The target was the thiamine biosynthesis protein ThiS from Porphyromonas.

Target sequence: MEITLNRERIEIPENSSLETILKEHGWENGHVAVAINKTIIKRTAWAETIIRPGDDILIIGAVRGG

Starting nanobody, numbered sequentially along the chain: QVQLVESGGGLVQAGGSLRLSCTASGRTSSIASMAWFRQAPGKERDRVSAIILKYDVTWYHDSVKGRFTISRDNAKNTVYLQMNSLKPEDTAVYYCAASEENDMEESTDADYWGQGTQVTVSS

Computed backbone of the complex, before any changes:
């Protein structure tokens, strides 16, 4: 299925969790905030959050501009 | 230095609505995120909602989700908190806050604070 990650369109397996996508791209342990469709998803909810087709995912660093 | 000025507080009956405004002045280009906090008498100050300005990404405390909306003016050094379906437990002093870093879900502090505006919800 197709999604957007940091403004790039990518293909991921169906029923992928947010945690899985973050692990594969190296963000699992980063000091980051993660938003889906402009809403912050708590770190404690990453594993239970299932990505849907067309989701817009932003990974935002703790420092400004990051 | 950044100054924050809140307005829009007041007395309202339960079920009613209020819109808070916060205007920033001074070195506003240094601000990465803005937030609303609230503090009821005898309680710790709690984070209510926040916005990361560069991305227009928002966060809400679970107790206000679906009732409160944070937004900003496009021309802007101003953020708003639209508060709908108000309950007596929403009674508190509401503070505008700003940070030079992106607001993280666990943030309990900020770099700049406004003076606070009282919101009182009567039953």
């Amino acid at each position: 299925m197709e999604i957007t990650l940091n403004r790039e369109r990518i293909e991921i397996p169906e029923n992928s969790s947010l945690e899985t996508i973050l692990k594969e791209h190296g963000w699992e342990n980063g000091h980051v905030a993660v938003a889906i469709n402009k809403t912050i998803i708590k770190r404690t909810a990453w594993a239970e959050t299932i990505i849907r087709p067309g989701d817009d995912i932003l990974i935002i660093g703790a420092v400004r501009g990051g | 230095q950044v100054q924050l000025v809140e307005s829009g507080g007041g007395l309202v009956q339960a079920g009613g609505s209020l819109r808070l405004s916060c205007t920033a002045s001074g070195r506003t280009s240094s601000i990465a995120s803005m937030a609303w906090f609230r503090q009821a008498p005898g309680k710790e100050r709690d984070r209510v909602s926040a916005i990361i300005l560069k991305y227009d990404v928002t966060w809400y405390h679970d107790s206000v989700k679906g009732r409160f909306t944070i937004s900003r003016d496009n021309a802007k050094n101003t953020v708003y908190l639209q508060m709908n379906s108000l309950k007596p437990e929403d009674t508190a002093v509401y503070y505008c806050a700003a940070s030079e870093e992106n607001d993280m879900e666990e943030s309990t502090d900020a770099d700049y604070w406004g003076q606070g505006t009282q919101v009182t919800v009567s039953s």

Nothing was measured in a lab: the structures were computed, and each effect was judged from the predicted interface.

## Round 1: CDR2 and CDR3

Asp56→Trp/Glu106→Ser weakened predicted binding. Binder Asp56 had only grazed target Lys38, and Glu106 had no steady partner. The variant could not be placed reliably, so the cause was unclear, and the starting design remained the baseline.

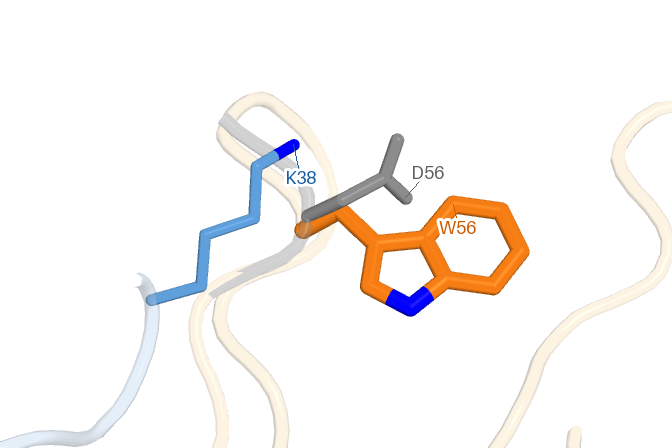
Asp56→Trp near target Lys38, with the old side chain gray, the new one orange and target residues blue. In every panel, a dashed line is a polar contact in that particular model; the text follows the consensus of the predictions, so the two can differ.

## Round 2: CDR2

With Lys54→Arg/Val57→Ala, predicted affinity rose. Binder Val57 had rested against target Ala35, Lys38, Ile40 and Ile60, whereas alanine touched only Ile40, which binder Ile52 now also reached. Position 54 made no steady contact either way. A smaller side chain may have let CDR2 settle better, though neither swap was tested alone. This became the baseline.

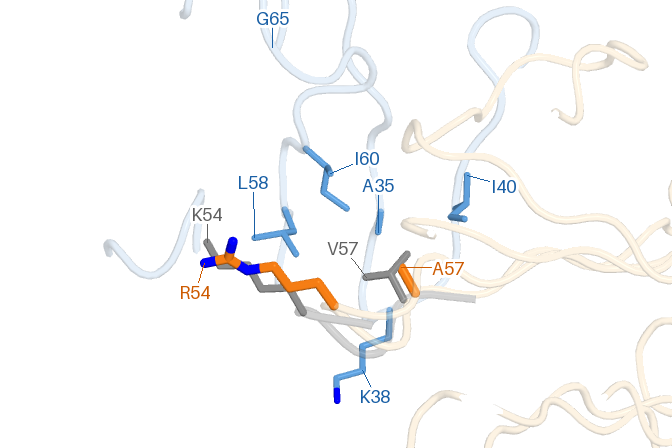
Val57→Ala/Lys54→Arg with target Ala35, Lys38, Ile40 and Ile60.

## Round 3: CDR3

Asn102→Val/Glu105→Tyr left predicted binding about the same. Valine kept the binder's contact with target Ile60 but lost asparagine's hydrogen bonds to the Gly61 and Ala62 backbone. Tyrosine lay against target Ala33 and Ile40, where glutamate had merely brushed Arg43. New packing may have offset the lost bonds. The baseline stayed.

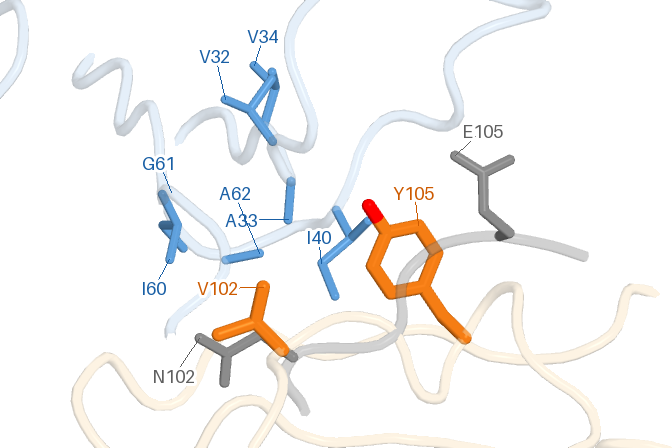
Asn102→Val/Glu105→Tyr with target Ala33, Ile40, Ile60, Gly61 and Ala62.

## Round 4: CDR3

Glu100→Trp/Asn102→Leu brought a large predicted loss and was dropped. Binder Glu100 had formed a salt bridge with target Arg64, and Asn102 had bonded to the target backbone. Neither new side chain could reproduce that polar chemistry, but no dependable pose emerged to show what mattered.

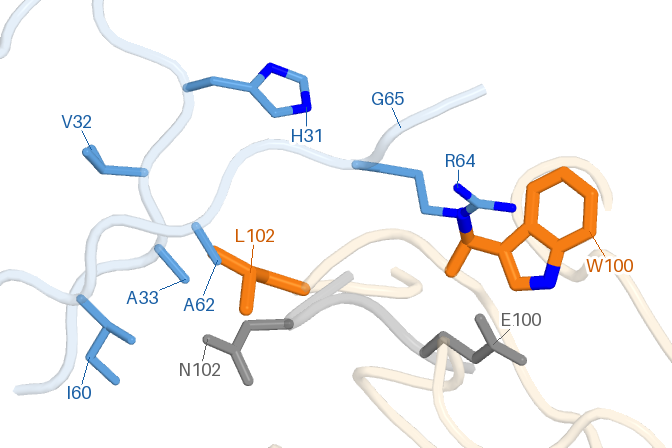
Asn102→Leu/Glu100→Trp near target Ile60, Ala62 and Arg64.

## Round 5: CDR2 and CDR3

Tyr55→Ile/Glu100→Arg was predicted to bind better and became the baseline. Like tyrosine, isoleucine packed against target Leu58 and Ile60, and its backbone made a hydrogen bond to Lys38. Binder Arg54 reached target Ile60, while Ala57 shifted from target Ile40 to Lys38.

Arg100 only skimmed target Ala62 and Arg64, so the old salt bridge was dispensable here. An aliphatic side chain plausibly suited the hydrophobic patch, although the two swaps could not be separated.

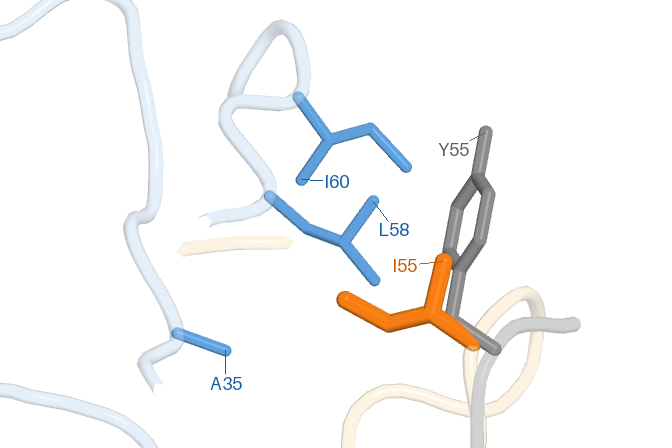
Tyr55→Ile with target Ala35, Leu58 and Ile60.

## Round 6: CDR1 and CDR3

Predicted affinity fell sharply with Ile31→Leu/Glu105→Lys, and the baseline held. Binder Ile31 had hardly met target Arg64, while Glu105 had lain against Lys42 and bonded to the Arg43 backbone. Lysine might have been repelled by those basic residues, but the variant's position was too uncertain to confirm this.

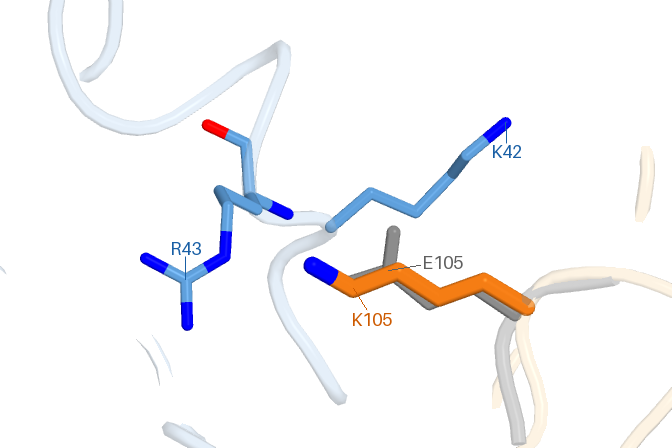
Glu105→Lys, laid onto the earlier design's pose, beside target Lys42 and Arg43.

## Round 7: CDR1 and CDR2

Ala32→Lys/Ile55→Leu gave a large predicted gain and was carried forward. Leucine preserved the packing on target Leu58 and Ile60 and the backbone bond to Lys38. Binder Ala32 had touched target Arg64, but lysine had no steady contact.

The new interactions appeared in CDR3: binder Glu101 bonded to the backbone of target Val63, and binder Asp103 and Asp109 formed salt bridges with Arg64. The swaps may have acted indirectly, favoring an arrangement in which this arginine met the acidic loop.

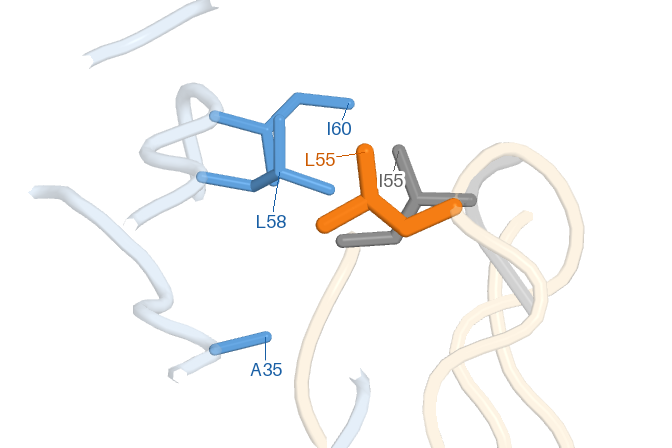
Ile55→Leu with target Ala35, Leu58 and Ile60.

## Round 8: CDR3

The modelled interface deteriorated with Arg100→Glu/Met104→Ile, so the baseline stood. Binder position 100 had no steady contact before or after, meaning that glutamate did not recover its earlier salt bridge. Isoleucine lost methionine's faint touch on target Arg64. These small differences did not explain the result.

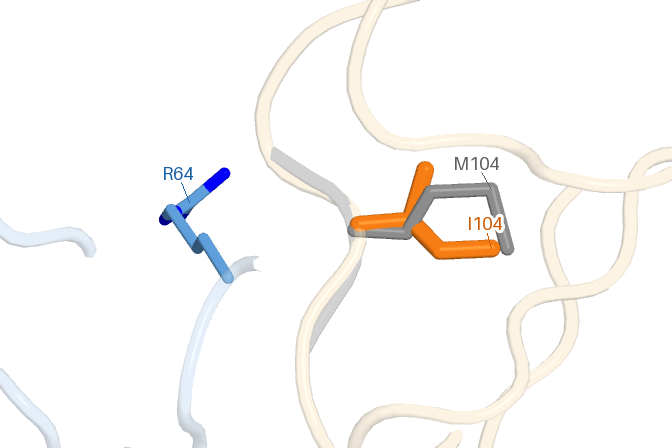
Met104→Ile near target Arg64.

## Round 9: CDR3

Arg100→Glu/Glu101→Val was predicted to bind worse and was set aside. Binder Glu101 had packed on target Val63 and bonded to its backbone, whereas valine leaned on Arg64. Binder Asp111 paired with that arginine, but Asp103 and Asp109 no longer did. Position 100 again lacked a steady partner. Valine's side chain cannot hydrogen-bond, which may have loosened the loop.

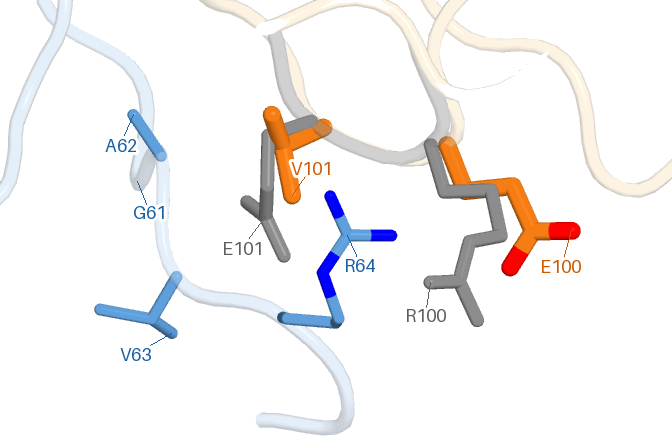
Glu101→Val/Arg100→Glu with target Ala62, Val63 and Arg64.

## Round 10: CDR3

Predicted binding was weaker with Glu101→Val/Met104→Ile, leaving the baseline unchanged. Valine packed along target Ala62, Val63 and Arg64 without the backbone bond, and isoleucine made no steady contact. Target Arg43 also lost its salt bridge with binder Asp103 and its packing against Glu105. Broader nonpolar contact apparently did not replace the polar interactions.

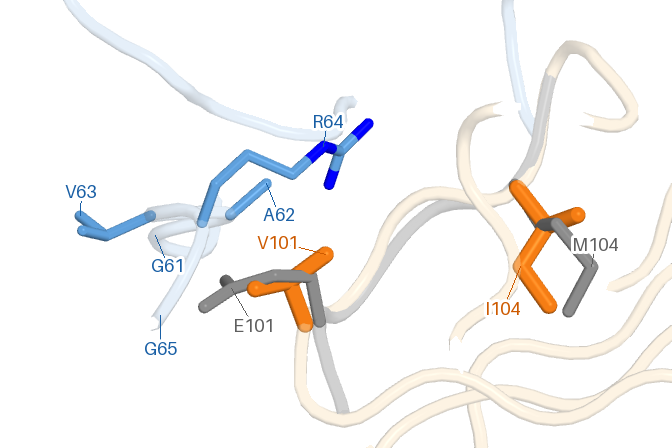
Glu101→Val/Met104→Ile with target Ala62, Val63 and Arg64.

## Round 11: CDR3

Glu101→Val/Glu105→Leu produced a predicted loss and was not kept. Valine touched target Ala62 and Arg64, and leucine touched Ile40 and Lys42, but the glutamates' bonds to the Val63 and Arg43 backbone disappeared. Binder Glu106 took over the Arg43 bond and Asp111 paired with target Arg64. This seemingly did not compensate for losing the salt bridges of binder Asp103 and Asp109.

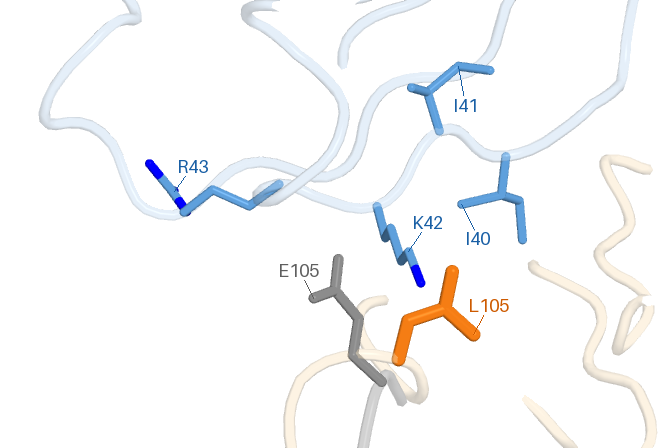
Glu105→Leu with target Ile40, Lys42 and Arg43.

## Round 12: CDR3

With Ser99→Gln/Ser107→Ala, predicted binding was much weaker, and the baseline remained. Neither binder position touched the target steadily before or after, yet binder Asp103 lost its salt bridge with target Arg43. The contacts explained little of so large a drop, though a change in loop shape was possible.

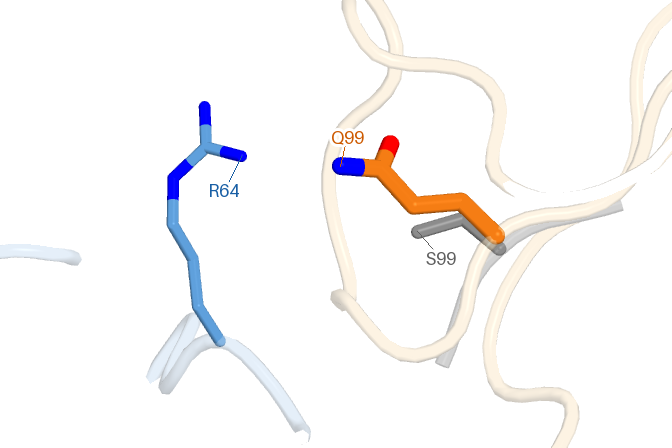
Ser99→Gln near target Arg64.

## Round 13: CDR3

Ser99→Gln/Glu101→Val lowered predicted affinity and was discarded. Glutamine made no steady contact, while valine packed on target Val63 and Arg64 without glutamate's hydrogen bond. Binder Ala57, Trp59 and Asn102 gained packing, but the salt bridges from Asp103 and Asp109 vanished. Once more, added packing seemed a poor exchange for polar bonds.

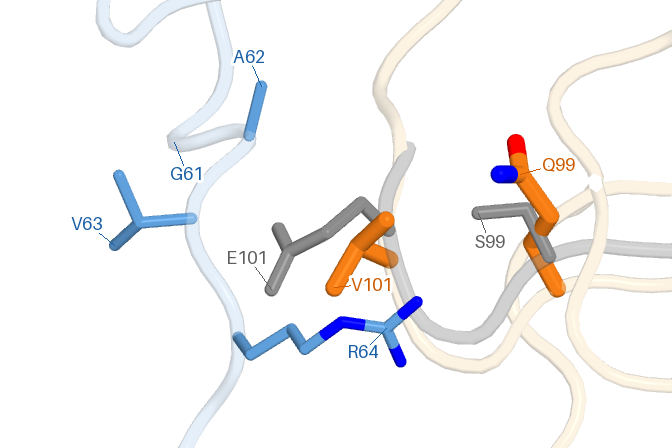
Glu101→Val/Ser99→Gln with target Ala62, Val63 and Arg64.

## Round 14: CDR3

The modelled interface deteriorated greatly with Ser99→Gln/Glu105→Leu, and the baseline was retained. Binder Ser99 had no steady partner, whereas Glu105 had rested on target Lys42 and Arg43 and bonded to the latter's backbone. Leucine could not supply that side-chain polarity, but without a trustworthy pose neither swap could be singled out.

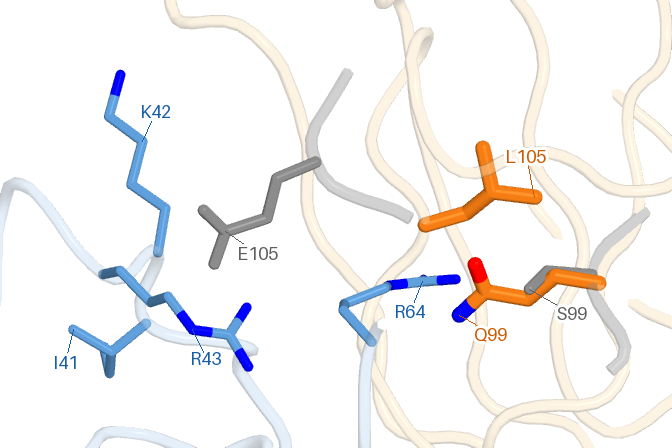
Glu105→Leu/Ser99→Gln, laid onto the earlier design's pose, near target Lys42, Arg43 and Arg64.

## Round 15: CDR3

Ser99→Gln/Arg100→Glu was predicted to bind far worse and was rejected. Glutamine stayed off the target, and glutamate only brushed target Arg64 and Gly65. Binder Glu101 lost its backbone bond and Asp103 its salt bridges, although Asp111 paired with target Arg64. Binder Trp59 reached target Lys42, but binder Arg47 also approached it, bringing like charges together. The pattern suggested a shifted binding arrangement.

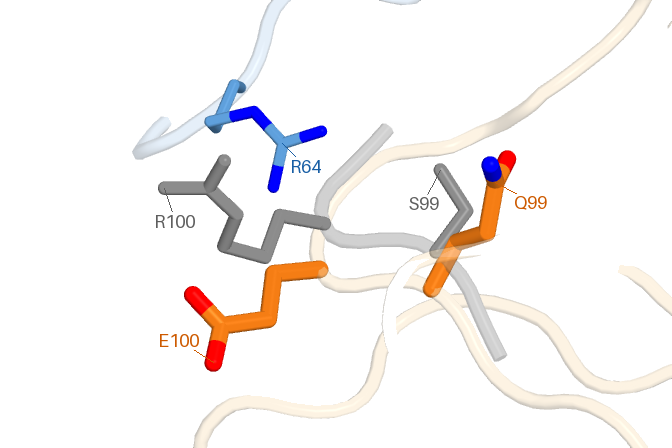
Arg100→Glu/Ser99→Gln near target Arg64.

## Round 16: CDR3

A large predicted loss followed Ser99→Asp/Asn102→Phe, so the baseline stayed. Phenylalanine packed on target Ala33 and Ile60 but lacked asparagine's bond to the Gly61 backbone, and Asp99 made no steady contact. Binder Glu101 left target Val63, and binder Asp103 lost its bridge to Arg43. Either the ring's bulk or the change at position 99 could have distorted the loop.

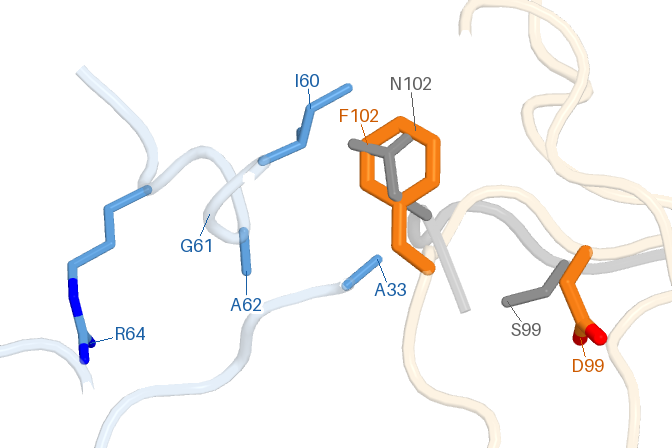
Asn102→Phe/Ser99→Asp with target Ala33, Ile60 and Gly61.

## What the predictions favored

The best design came from round 7 and carried Ala32→Lys/Lys54→Arg/Tyr55→Leu/Val57→Ala/Glu100→Arg. Its predicted binding was far stronger than the starting design's, with moderate confidence in the modelled interface.

Final sequence: QVQLVESGGGLVQAGGSLRLSCTASGRTSSIKSMAWFRQAPGKERDRVSAIILRLDATWYHDSVKGRFTISRDNAKNTVYLQMNSLKPEDTAVYYCAASRENDMEESTDADYWGQGTQVTVSS

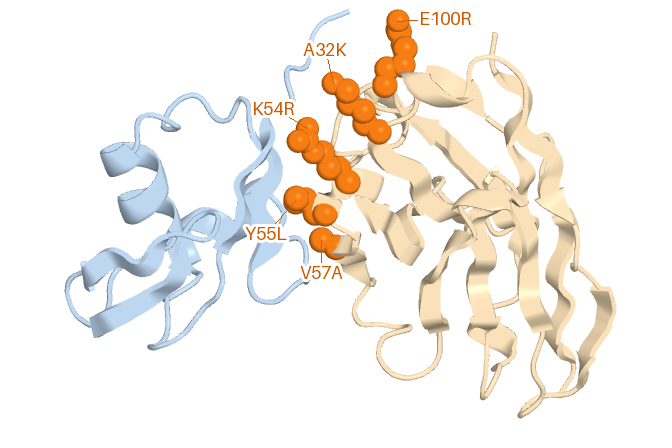
The whole final complex, with the target pale blue, the binder pale orange and side chains differing from the start as orange spheres.

In CDR2, the predictions favored an aliphatic residue at binder position 55 against target Leu58 and Ile60, with a small residue at 57. Binder Ile52 and Trp59 covered target Ile40, Arg54 touched Ile60, and Thr58 paired backbone to backbone with Lys38 and Ile40.

In CDR3, they favored polar and acidic side chains. Binder Glu101, Asn102 and Glu105 bonded to the backbone of target Val63, Gly61 and Arg43, respectively. Binder Asp103 bridged to target Arg43 and Arg64, and Asp109 to Arg64. Valine at 102 with tyrosine at 105 was tolerated in an earlier baseline.

Because swaps always came in pairs, the cautions remained inferences. The predictions argued against valine at binder position 101, leucine or phenylalanine at 102, lysine or leucine at 105, and a return to glutamate at 100. They also favored keeping binder Ser99: it made no steady contact, yet every variant that replaced it was predicted to bind worse.